User: The site I'm looking at poses a mixed chemical problem. Greasy side chains sit beside lysines on one side and a scatter of acidic residues on the other, so a binder has to cover the first and answer charges of both signs. The target is an acylphosphatase-like domain-containing protein from bacteria, and the sequence may be one domain of it.
Target sequence: MHKCLIITFSVLSQDDFLRGFIQKNAAKFGLEGTAQFIEDGLVKIHACGAKDEVDNFLDLLHKSAAEKGLEDIEIEPFMKDRDFRGIFRVIGEE
Starting antibody Fv, heavy and light variable domains: VH: EVQLQQSGPELEKPGASVKISCKASGYTFTVNIFNWVKQSNGKSLEWIGNIRRLTDEISYNQKFKGRATLTVDKSSSTAYMQLKSLTSEDSAVYYCARLEISKVAFAYWGQGTTLTVSS VL: DIQMTQSPASLSASVGETVTITCRASKNVDIYLAWYQQKQGKSPQLLVYNADDLAEGVPSRFSGSGSGTQFSLKINSLQPEDFGSYYCQHSLEVPLTFGGGTKLEIK

Computed backbone of the complex, before any changes:
């Protein structure tokens, strides 16, 4: 079945490696949505996909937390109210 | 494995205040939203509110807004719920609860804190 | 607020029977519904999340189903340890709300 989550976490350093990691793995799991890199080290991800694939992406983030310097992962569901067109995009603060 | 340890039973008089603690331990600290739940008469469950460690954002059930205060001490991973202007209707068991990542459900519950308010 | 209407409020059944508890949401909560079991004097324990996913360690005789506004918890071949109270809860938006509970008594 289908699942949509907002995933928010903080990072010690926002770099291109983390952006690529998120893009690659979200695409690998067939997710659609966005990842927003926000000021003060916050990253907010809107991810929709098959329930198991969203869970796989979250498990990857959790397992990578210490290595990637991710802190305080938070999740909440949302009702899909827009079409992501089957695409997952990384959006920078700039 | 996450464990939630709550402070012990409380006995108070009407009009007093109480502060209940919930200490988290374990390796899944990456999900840091503390939720509080009231259980009345051993049956009715009511969500009081939550506090997000990441953003310090607090959401209250409107029924408890103005009487409940949620705080968190990030250094000790301890959440607190303060309830003021107590009445006998506040006599209940109070739980803290947290999500497990990917479940969007309360996978972890404290053991409960019994509050008795009597004159 | 989303109201969760749970039925029945109580039921008695024999070991080996199959029972079904239902939960209705006043608004579409998609799949974001959980079921909890609570034994007398204990904290609630998660049984089902995302409407139909079993929590770790939960016996396969439990199953959740539904989406949107209509949900069910089914317990096949009841065992003595299944005695207790059951609650549904939506997690779509604040305030999170619970059903009124179902007390399951085993004869």
């Amino acid at each position: 079945m289908h699942k949509c989550l907002i995933i928010t976490f903080s990072v010690l350093s926002q770099d291109d490696f983390l952006r690529g990691f998120i893009q690659k793995n979200a695409a690998k799991f067939g997710l659609e949505g966005t990842a927003q890199f926000i000021e003060d080290g916050l990253v907010k991800i809107h991810a929709c996909g098959a329930k198991d694939e969203v869970d796989n992406f979250l498990d990857l983030l959790h397992k990578s937390a210490a290595e990637k310097g991710l802190e305080d992962i938070e999740i909440e569901p949302f009702m899909k109210d827009r079409d992501f067109r089957g695409i997952f995009r990384v959006i920078g603060e700039e | 494995e996450v464990q939630l340890q709550q402070s012990g039973p409380e006995l108070e008089k009407p009009g007093a205040s109480v502060k209940i603690s919930c200490k988290a331990s374990g390796y899944t600290f990456t999900v840091n939203i503390f939720n509080w739940v009231k259980q009345s008469n051993g049956k009715s469950l009511e969500w009081i509110g939550n506090i997000r460690r990441l953003t310090d954002e607090i959401s209250y059930n409107q029924k408890f807004k103005g009487r409940a205060t949620l705080t968190v001490d990030k250094s000790s991973s301890t959440a607190y719920m303060q309830l003021k202007s107590l009445t006998s209707e506040d006599s209940a068991v109070y739980y803290c609860a947290r999500l497990e990542i990917s479940k969007v459900a309360f996978a972890y519950w404290g053991q409960g804190t019994t509050l008795t308010v009597s004159s | 607020d989303i109201q969760m209407t749970q039925s029945p409020a109580s039921l008695s059944a024999s070991v080996g029977e199959t029972v079904t508890i239902t939960c209705r949401a006043s608004k579409n909560v998609d799949i974001y519904l959980a079921w909890y079991q609570q034994k007398q004097g204990k904290s609630p324990q998660l049984l089902v999340y995302n409407a139909d996913d079993l929590a770790e360690g939960v016996p396969s005789r439990f199953s959740g189903s539904g989406s949107g506004t209509q949900f069910s918890l089914k317990i096949n071949s009841l065992q003595p340890e299944d005695f207790g109270s059951y609650y549904c809860q939506h997690s779509l938006e604040v305030p999170l709300t619970f059903g009124g509970g179902t007390k399951l008594e085993i004869k």
I'll use H: and L: for the antibody chains, numbered sequentially along each. Residues without a prefix are the target's. Where does the design start from, and what do the results rest on?

Expert: The structures are computed, and each effect reported here comes from how a structure prediction model scores the interface; nothing is measured. In the starting model, H:Leu54 lies against Thr8, Phe9, Leu42, Asp72 and Glu74. H:Arg52 pairs with Glu74 and Glu76, and H:Arg53 with Asp72. On the light chain, L:Asp52 and L:Asp53 pair with Lys51, while L:Tyr32, L:Asp30 and L:Leu92 cover Pro77 and Met79.

User: Trial 1 makes two replacements, L: tyrosine 32 to leucine and L: serine 91 to alanine. What do the old residues do, and what happens?

Expert: L:Tyr32 rests against Pro77, and its side chain hydrogen-bonds to the backbone of Cys4. L:Ser91 only grazes Pro77. The pair comes out far behind in the prediction, so the starting design stays the best design so far. The model finds no placement it trusts, so there are no new contacts to read. A likely factor is that leucine has neither the ring nor the hydroxyl of tyrosine, though the alanine could also contribute.

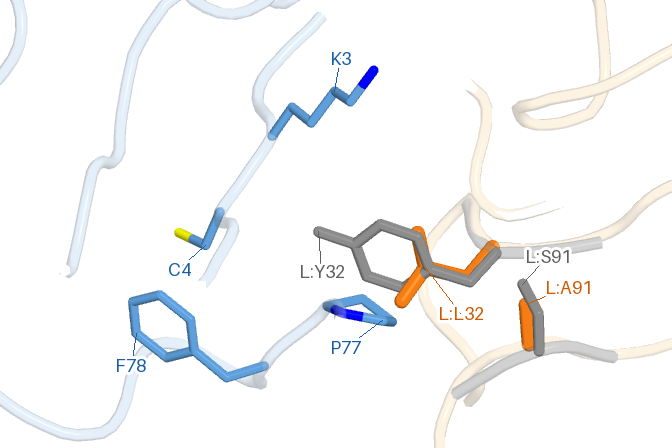
L: tyrosine 32 to leucine and L: serine 91 to alanine, laid onto the earlier design's pose, with old side chains gray, new ones orange and the target's Lys3, Cys4, Pro77 and Phe78 blue. Throughout, dashed lines are the polar contacts of just the one model drawn; the discussion ignores those that don't recur across predictions.

User: Trial 2 pairs L: aspartate 30 to serine with L: leucine 92 to isoleucine. Both old residues touch Met79. Does the pair help?

Expert: Yes, it outperforms the starting design in silico by a plain margin and becomes the best design so far. L:Ser30 still touches Met79, and L:Ile92 now reaches Pro77 and Phe78 as well. Nearby, L:Tyr32 gains contact with Lys3, and L:Asn50 gains a hydrogen bond to it. One inference is that an uncharged serine sits more easily than aspartate beside greasy Met79, but the trial doesn't separate the two replacements.

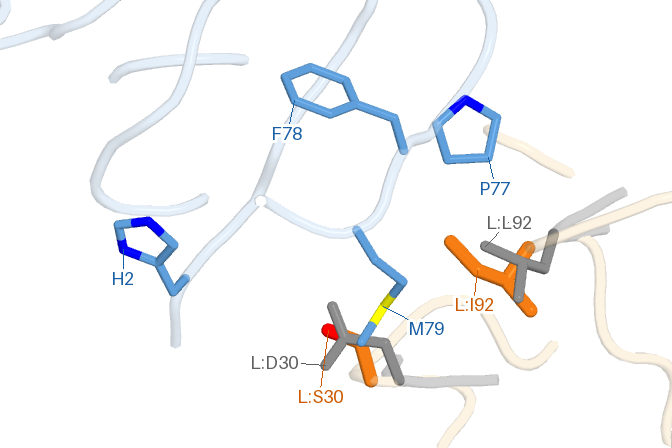
L: leucine 92 to isoleucine and L: aspartate 30 to serine, near the target's His2, Pro77, Phe78 and Met79.

User: Trial 3 has three: H: asparagine 32 to glutamine, H: leucine 54 to tryptophan and L: aspartate 52 to serine. What is at stake?

Expert: H:Asn32 hydrogen-bonds to Asp72. H:Leu54 has the broad contact described above, plus a hydrogen bond from its backbone to Glu74. L:Asp52 touches Met1 and pairs with Lys51. Together the replacements underperform in silico by a large margin and are dropped. The predicted pose is too uncertain to show new contacts. Tryptophan is much bulkier than leucine and may not fit where H:Leu54 sits, but either of the others could be to blame.

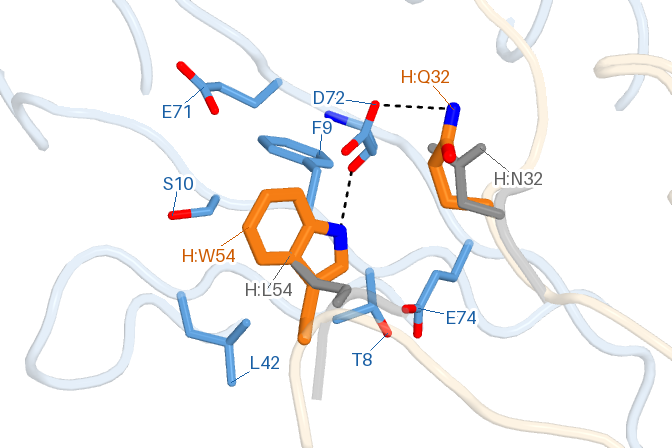
H: leucine 54 to tryptophan and H: asparagine 32 to glutamine, near the target's Thr8, Phe9, Ser10, Leu42, Glu71, Asp72 and Glu74.

User: Trial 4 stays on the heavy chain: phenylalanine 29 to glutamate, isoleucine 33 to serine and serine 102 to tyrosine, all H:.

Expert: H:Phe29 lies against Ala65, Leu70 and Glu71, and H:Ile33 against Glu74. H:Ser102 touches Asp55, and its backbone hydrogen-bonds to Lys3. The set falls far behind in the prediction, and the best design so far is unchanged. H:Tyr102 keeps the backbone bond and adds contact with Leu58 and Asp59, including a hydrogen bond to Asp59. But H:Glu29 and H:Ser33 hold no lasting contact, and H:Leu54 loses its hold on Glu74. A plausible reason is the acidic side chain at 29, placed where an aromatic one had met greasy residues and Glu71.

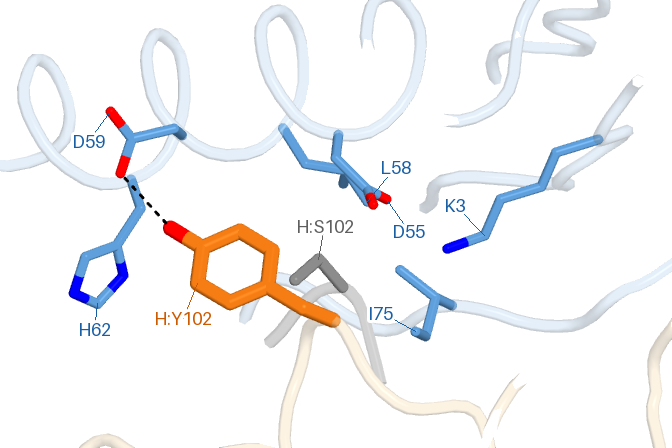
H: serine 102 to tyrosine, near the target's Lys3, Asp55, Leu58, Asp59, His62 and Ile75.

User: Trial 5 combines H: leucine 99 to phenylalanine, L: isoleucine 31 to threonine and L: serine 91 to arginine. How does that go?

Expert: H:Leu99 touches Ile75, L:Ile31 covers Met1, Lys3 and Lys51, and L:Ser91 grazes Pro77. The combination is far behind in the prediction and isn't kept. With no reliable pose, new contacts can't be described. Threonine is more polar than isoleucine and may cover Met1 less well, but that is only one of three candidates.

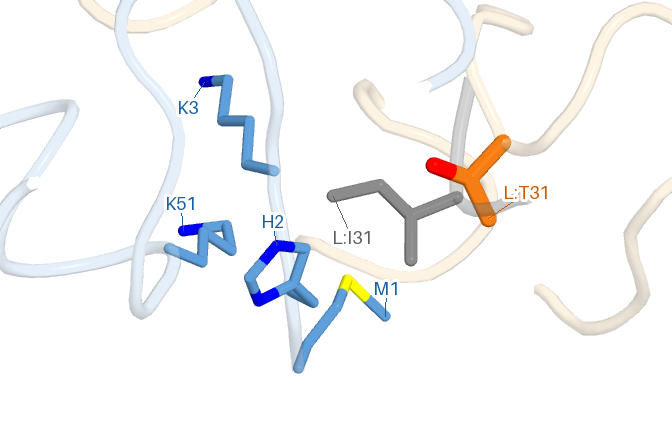
L: isoleucine 31 to threonine, near the target's Met1, His2, Lys3 and Lys51.

User: In trial 6, L: isoleucine 31 to threonine appears again, now with H: arginine 52 to tyrosine and L: asparagine 50 to aspartate. An acid near two lysines sounds reasonable to me.

Expert: It does on charge alone. L:Asn50 hydrogen-bonds to Lys3 and touches Lys51, while H:Arg52 now pairs with Glu76. Yet the trial underperforms in silico, again by a lot, and the best design so far stands. The model can't settle the complex. Losing the positive charge opposite Glu76 is a likely cost, though the threonine is equally open to suspicion.

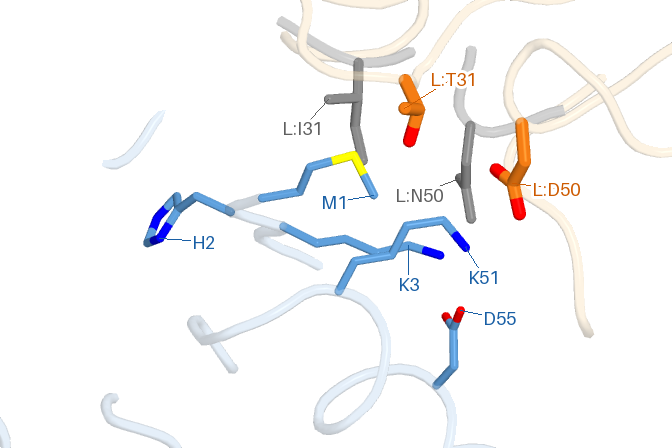
L: asparagine 50 to aspartate and L: isoleucine 31 to threonine, near the target's Met1, His2, Lys3, Lys51 and Asp55.

User: Trial 7 keeps position 31 greasy: L: isoleucine 31 to phenylalanine, with L: serine 91 to glycine.

Expert: The old contacts are the same: L:Ile31 on Met1, Lys3 and Lys51, and L:Ser91 barely reaching Pro77. The pair lands far behind in the prediction and is set aside, with no dependable pose. Phenylalanine is larger than isoleucine, so crowding is possible, but there are no contacts to confirm it.

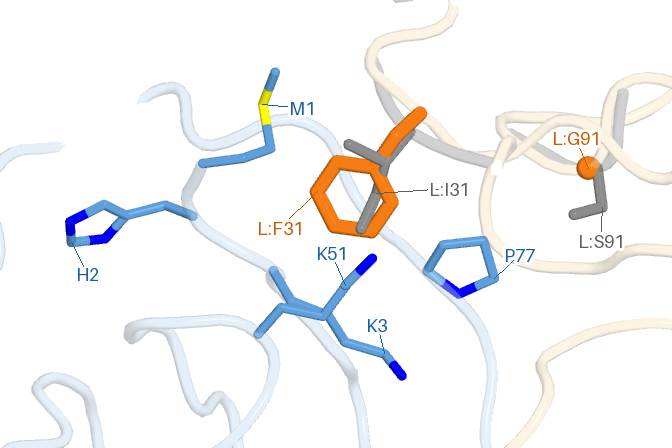
L: isoleucine 31 to phenylalanine and L: serine 91 to glycine, near the target's Met1, His2, Lys3, Lys51 and Pro77.

User: Trial 8 offers H: leucine 54 to isoleucine, H: serine 102 to lysine and L: isoleucine 92 to leucine. Is isoleucine close enough to leucine at 54?

Expert: H:Leu54 still has its broad greasy contact, H:Ser102 still meets Asp55 and Lys3, and L:Ile92 covers Pro77, Phe78 and Met79. The outcome is about level with the best design so far, which is kept. H:Ile54 gives up Phe9 and Leu42 but touches Ile73 and keeps its backbone bond to Glu74. H:Lys102 gains a salt bridge with Asp59, and L:Leu92 keeps Phe78 and Met79. L:Asn50 loses its bond to Lys3. The new charge pairing may offset the lost contacts.

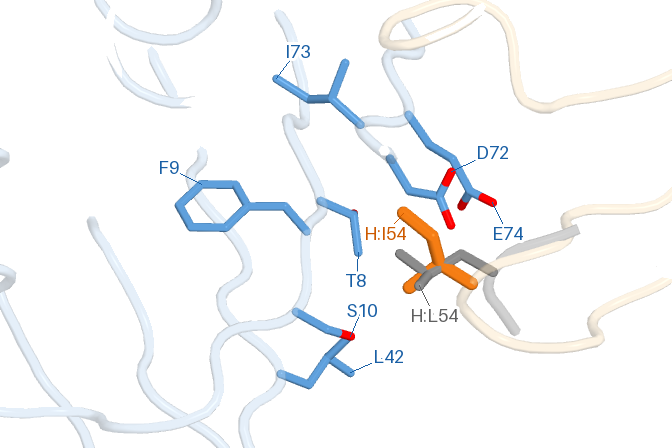
H: leucine 54 to isoleucine, near the target's Thr8, Phe9, Ser10, Leu42, Asp72, Ile73 and Glu74.

User: Trial 9 puts larger greasy groups on the first heavy loop: H: threonine 30 to isoleucine and H: valine 31 to phenylalanine.

Expert: H:Thr30 only brushes Ile73. H:Val31 touches Glu74 and shares a backbone-to-backbone hydrogen bond with Ile73. The prediction calls it roughly even, so the pair isn't carried forward. H:Ile30 now covers His62 and Ile73, and H:Phe31 lies against Ile73 but loses the backbone bond and Glu74. Added greasy contact probably balances what is lost.

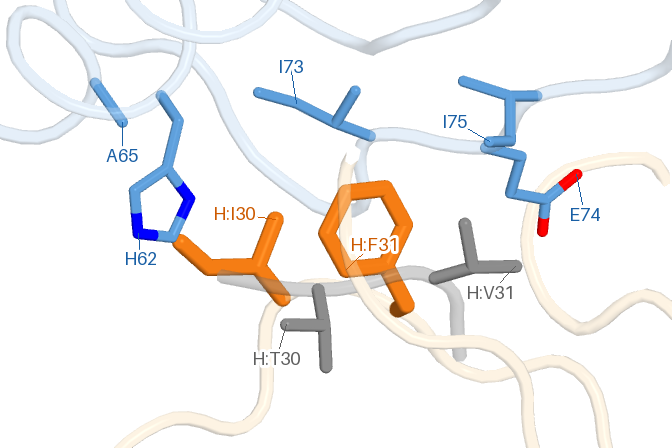
H: threonine 30 to isoleucine and H: valine 31 to phenylalanine, with the old binder laid onto the new pose, near the target's His62, Ala65, Ile73, Glu74 and Ile75.

User: Trial 10 has H: phenylalanine 29 to tyrosine, H: threonine 55 to valine and H: serine 102 to aspartate.

Expert: H:Phe29 sits on Ala65, Leu70 and Glu71, H:Thr55 just reaches Glu74, and H:Ser102 meets Asp55 and Lys3. The trio comes out far behind in the prediction and is not retained. H:Tyr29 touches only His62, H:Val55 finds Leu42, and H:Asp102 keeps its backbone bond to Lys3 while shifting its contact to Leu58. A negative charge at 102, close to the target's Asp55, is a likely problem, but not an isolated one.

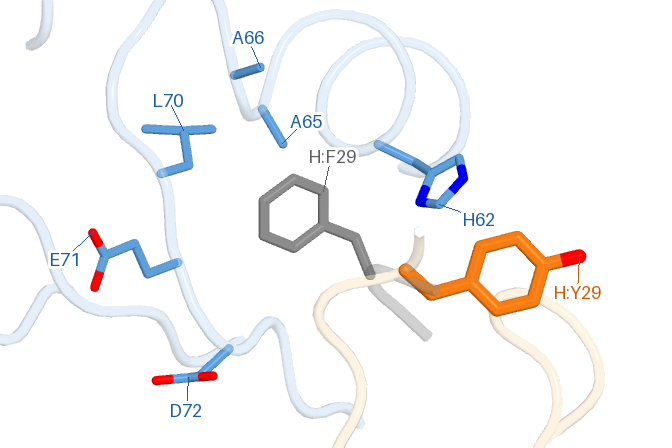
H: phenylalanine 29 to tyrosine, near the target's His62, Ala65, Ala66, Leu70, Glu71 and Asp72.

User: Trial 11 takes H: asparagine 32 to tyrosine, L: isoleucine 31 to aspartate and L: isoleucine 92 to phenylalanine. Could an acid at L:31 answer the lysines?

Expert: L:Ile31 does touch Lys3 and Lys51, but also Met1. H:Asn32 bonds to Asp72, and L:Ile92 covers Pro77, Phe78 and Met79. The trial underperforms in silico by a wide margin, leaving the best design so far in place. No trustworthy pose emerges. Swapping a greasy side chain for a charged one beside Met1 may cost more than the lysines repay, though three replacements came at once.

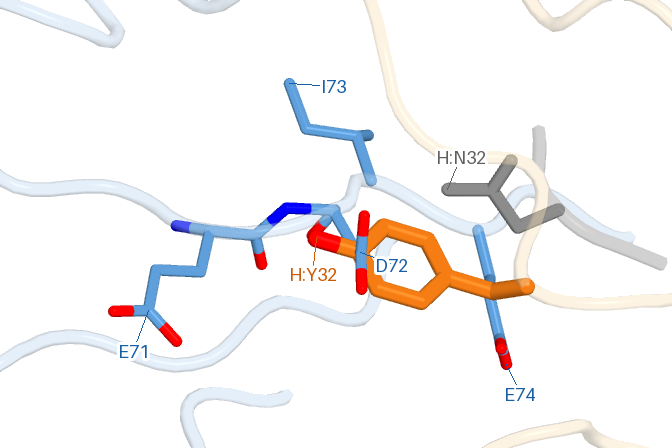
H: asparagine 32 to tyrosine, laid onto the earlier design's pose, near the target's Glu71, Asp72, Ile73 and Glu74.

User: Trial 12 brings back H: valine 31 to phenylalanine, with H: threonine 55 to glutamine and L: asparagine 50 to lysine.

Expert: H:Val31 bonds to Ile73 through its backbone, H:Thr55 scarcely meets Glu74, and L:Asn50 contacts Lys3 and Lys51. This set is far behind in the prediction and goes no further, again without a firm pose. The likeliest cause is like charge, since L:Lys50 would face two target lysines. The glutamine can't be cleared.

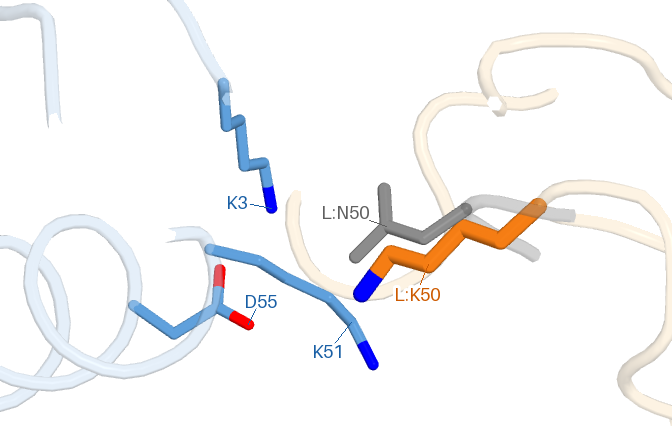
L: asparagine 50 to lysine, near the target's Lys3, Lys51 and Asp55.

User: Trial 13 uses H: isoleucine 101 to lysine, H: lysine 103 to tryptophan and L: tyrosine 32 to phenylalanine. That last one removes a hydroxyl that was in use.

Expert: It was: L:Tyr32 bonds to the backbone of Cys4 and lies against Lys3 and Pro77. H:Ile101 covers Leu58, His62 and Ile73, and H:Lys103 hardly touches Ile75. Even so, the trio comes out ahead in the prediction, plainly, and is the new best design so far. L:Phe32 loses the bond but adds Leu5 to its greasy contact. H:Lys101 keeps only His62, H:Trp103 still just meets Ile75, and H:Ser102 gains a hydrogen bond to Asp55. Keeping an aromatic ring at L:32 may matter more than the hydroxyl, but the gain belongs to the trio.

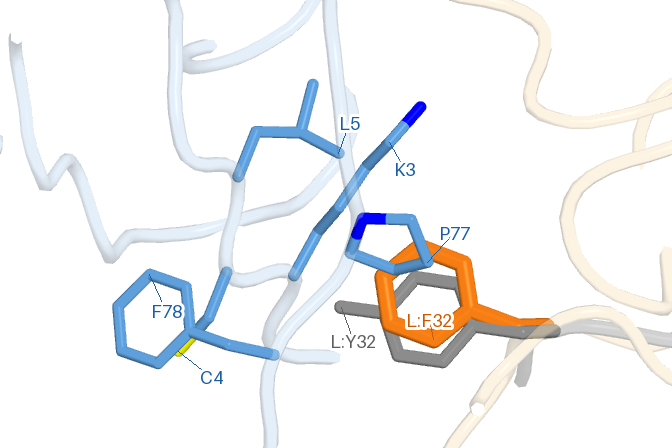
L: tyrosine 32 to phenylalanine, near the target's Lys3, Cys4, Leu5, Pro77 and Phe78.

User: Trial 14 changes charges: H: arginine 53 to threonine and H: glutamate 57 to arginine, with L: isoleucine 92 to leucine.

Expert: H:Arg53 pairs with Asp72, H:Glu57 has no lasting contact, and L:Ile92 touches Phe78 and Met79. The set outperforms the previous best in silico, again plainly, and is carried forward. H:Arg57 pairs with Glu76, while H:Thr53 and H:Thr55 both gain backbone hydrogen bonds to Glu74. H:Arg52 gives up its salt bridges, and L:Leu92 keeps Met79. Replacing an acid with a base near Glu76 is the probable benefit, though not a proven one.

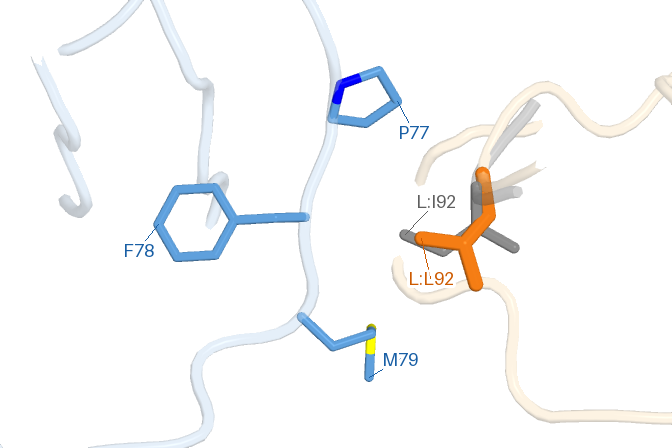
L: isoleucine 92 to leucine, near the target's Pro77, Phe78 and Met79.

User: Trial 15 tries H: threonine 53 to asparagine, L: serine 91 to glutamate and L: leucine 92 to proline.

Expert: H:Thr53 bonds to Glu74 through its backbone, L:Ser91 skims Pro77, and L:Leu92 sits on Met79. The result is far behind in the prediction, so the best design so far holds. Oddly, all three new residues keep those contacts, and the recorded loss is H:Asn32's bond to Asp72. The contacts don't account for so large a drop.

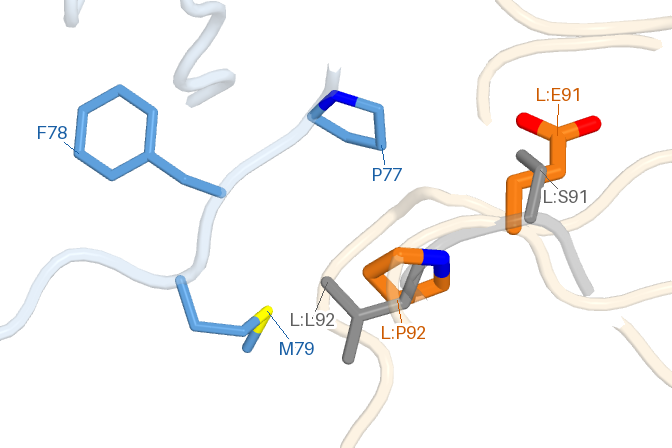
L: leucine 92 to proline and L: serine 91 to glutamate, near the target's Pro77, Phe78 and Met79.

User: Trial 16 restores the hydroxyl, L: phenylalanine 32 to tyrosine, alongside H: threonine 30 to arginine and H: threonine 53 to proline.

Expert: L:Phe32 covers Lys3, Leu5 and Pro77, H:Thr30 lightly meets His62, Asp72 and Ile73, and H:Thr53 has its backbone bond to Glu74. The trial finishes about even with the best design so far and isn't adopted. L:Tyr32 regains the bond to Cys4's backbone but loses Leu5. H:Arg30 rests on His62 and gains a backbone bond with Ile73, while H:Pro53 loses the one to Glu74. Gains and losses seem to cancel.

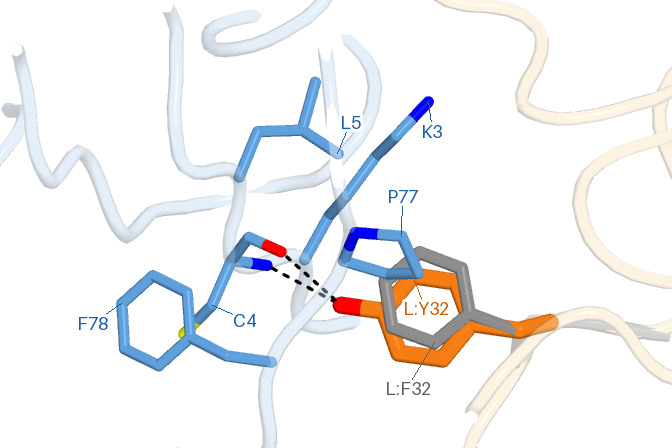
L: phenylalanine 32 to tyrosine, near the target's Lys3, Cys4, Leu5, Pro77 and Phe78.

User: Which design ends up best, and what does this target want from a binder?

Expert: The best is the one from trial 14, predicted to be far better than the start, with a confident modelled interface.
Final antibody Fv, heavy and light variable domains: VH: EVQLQQSGPELEKPGASVKISCKASGYTFTVNIFNWVKQSNGKSLEWIGNIRTLTDRISYNQKFKGRATLTVDKSSSTAYMQLKSLTSEDSAVYYCARLEKSWVAFAYWGQGTTLTVSS VL: DIQMTQSPASLSASVGETVTITCRASKNVSIFLAWYQQKQGKSPQLLVYNADDLAEGVPSRFSGSGSGTQFSLKINSLQPEDFGSYYCQHSLEVPLTFGGGTKLEIK

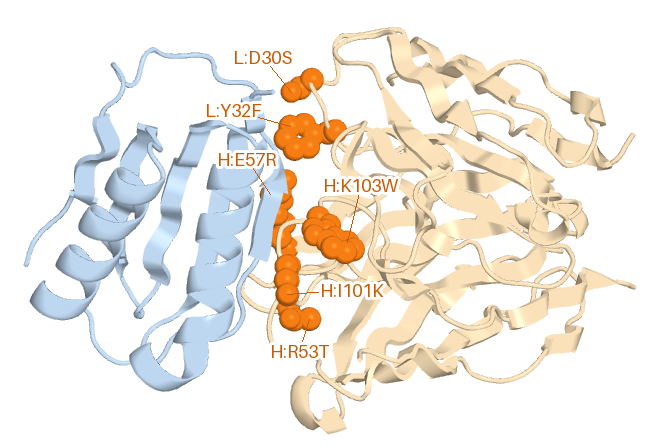
The whole final complex, with the target pale blue, the binder pale orange and the side chains that differ from the start as orange spheres.

The replacements always came in groups, so these lessons are what the predictions favor, not isolated effects. The greasy anchor is H:54, where leucine serves, isoleucine looks tolerable and tryptophan is a risk. H:29 favors phenylalanine; glutamate and tyrosine both appear only in sets that fell far behind. Near Glu74 and Glu76, the predictions favor positive charge at H:57 and backbone hydrogen bonds from H:53 to H:55. H:Asn32, facing Asp72, is best left alone.

H:102 favors small serine. Lysine held level there, while tyrosine and aspartate came in losing sets.

On the light chain, L:31 favors isoleucine: threonine, phenylalanine and aspartate all sat in sets that fell far behind. L:50 favors neutral asparagine over either charge. Acids at L:52 and L:53 suit Lys51, though only L:52 was tested, with serine in a losing set. L:32 wants an aromatic ring, with phenylalanine and tyrosine both workable, and L:92 a leucine or isoleucine against Met79. L:Ser91 touches little, yet every set that replaced it fell far behind, so it is safer kept.

Above all, avoid bringing a lysine to the target's lysines or an acid to its acidic patches, and avoid trading away greasy contact for charge at L:31.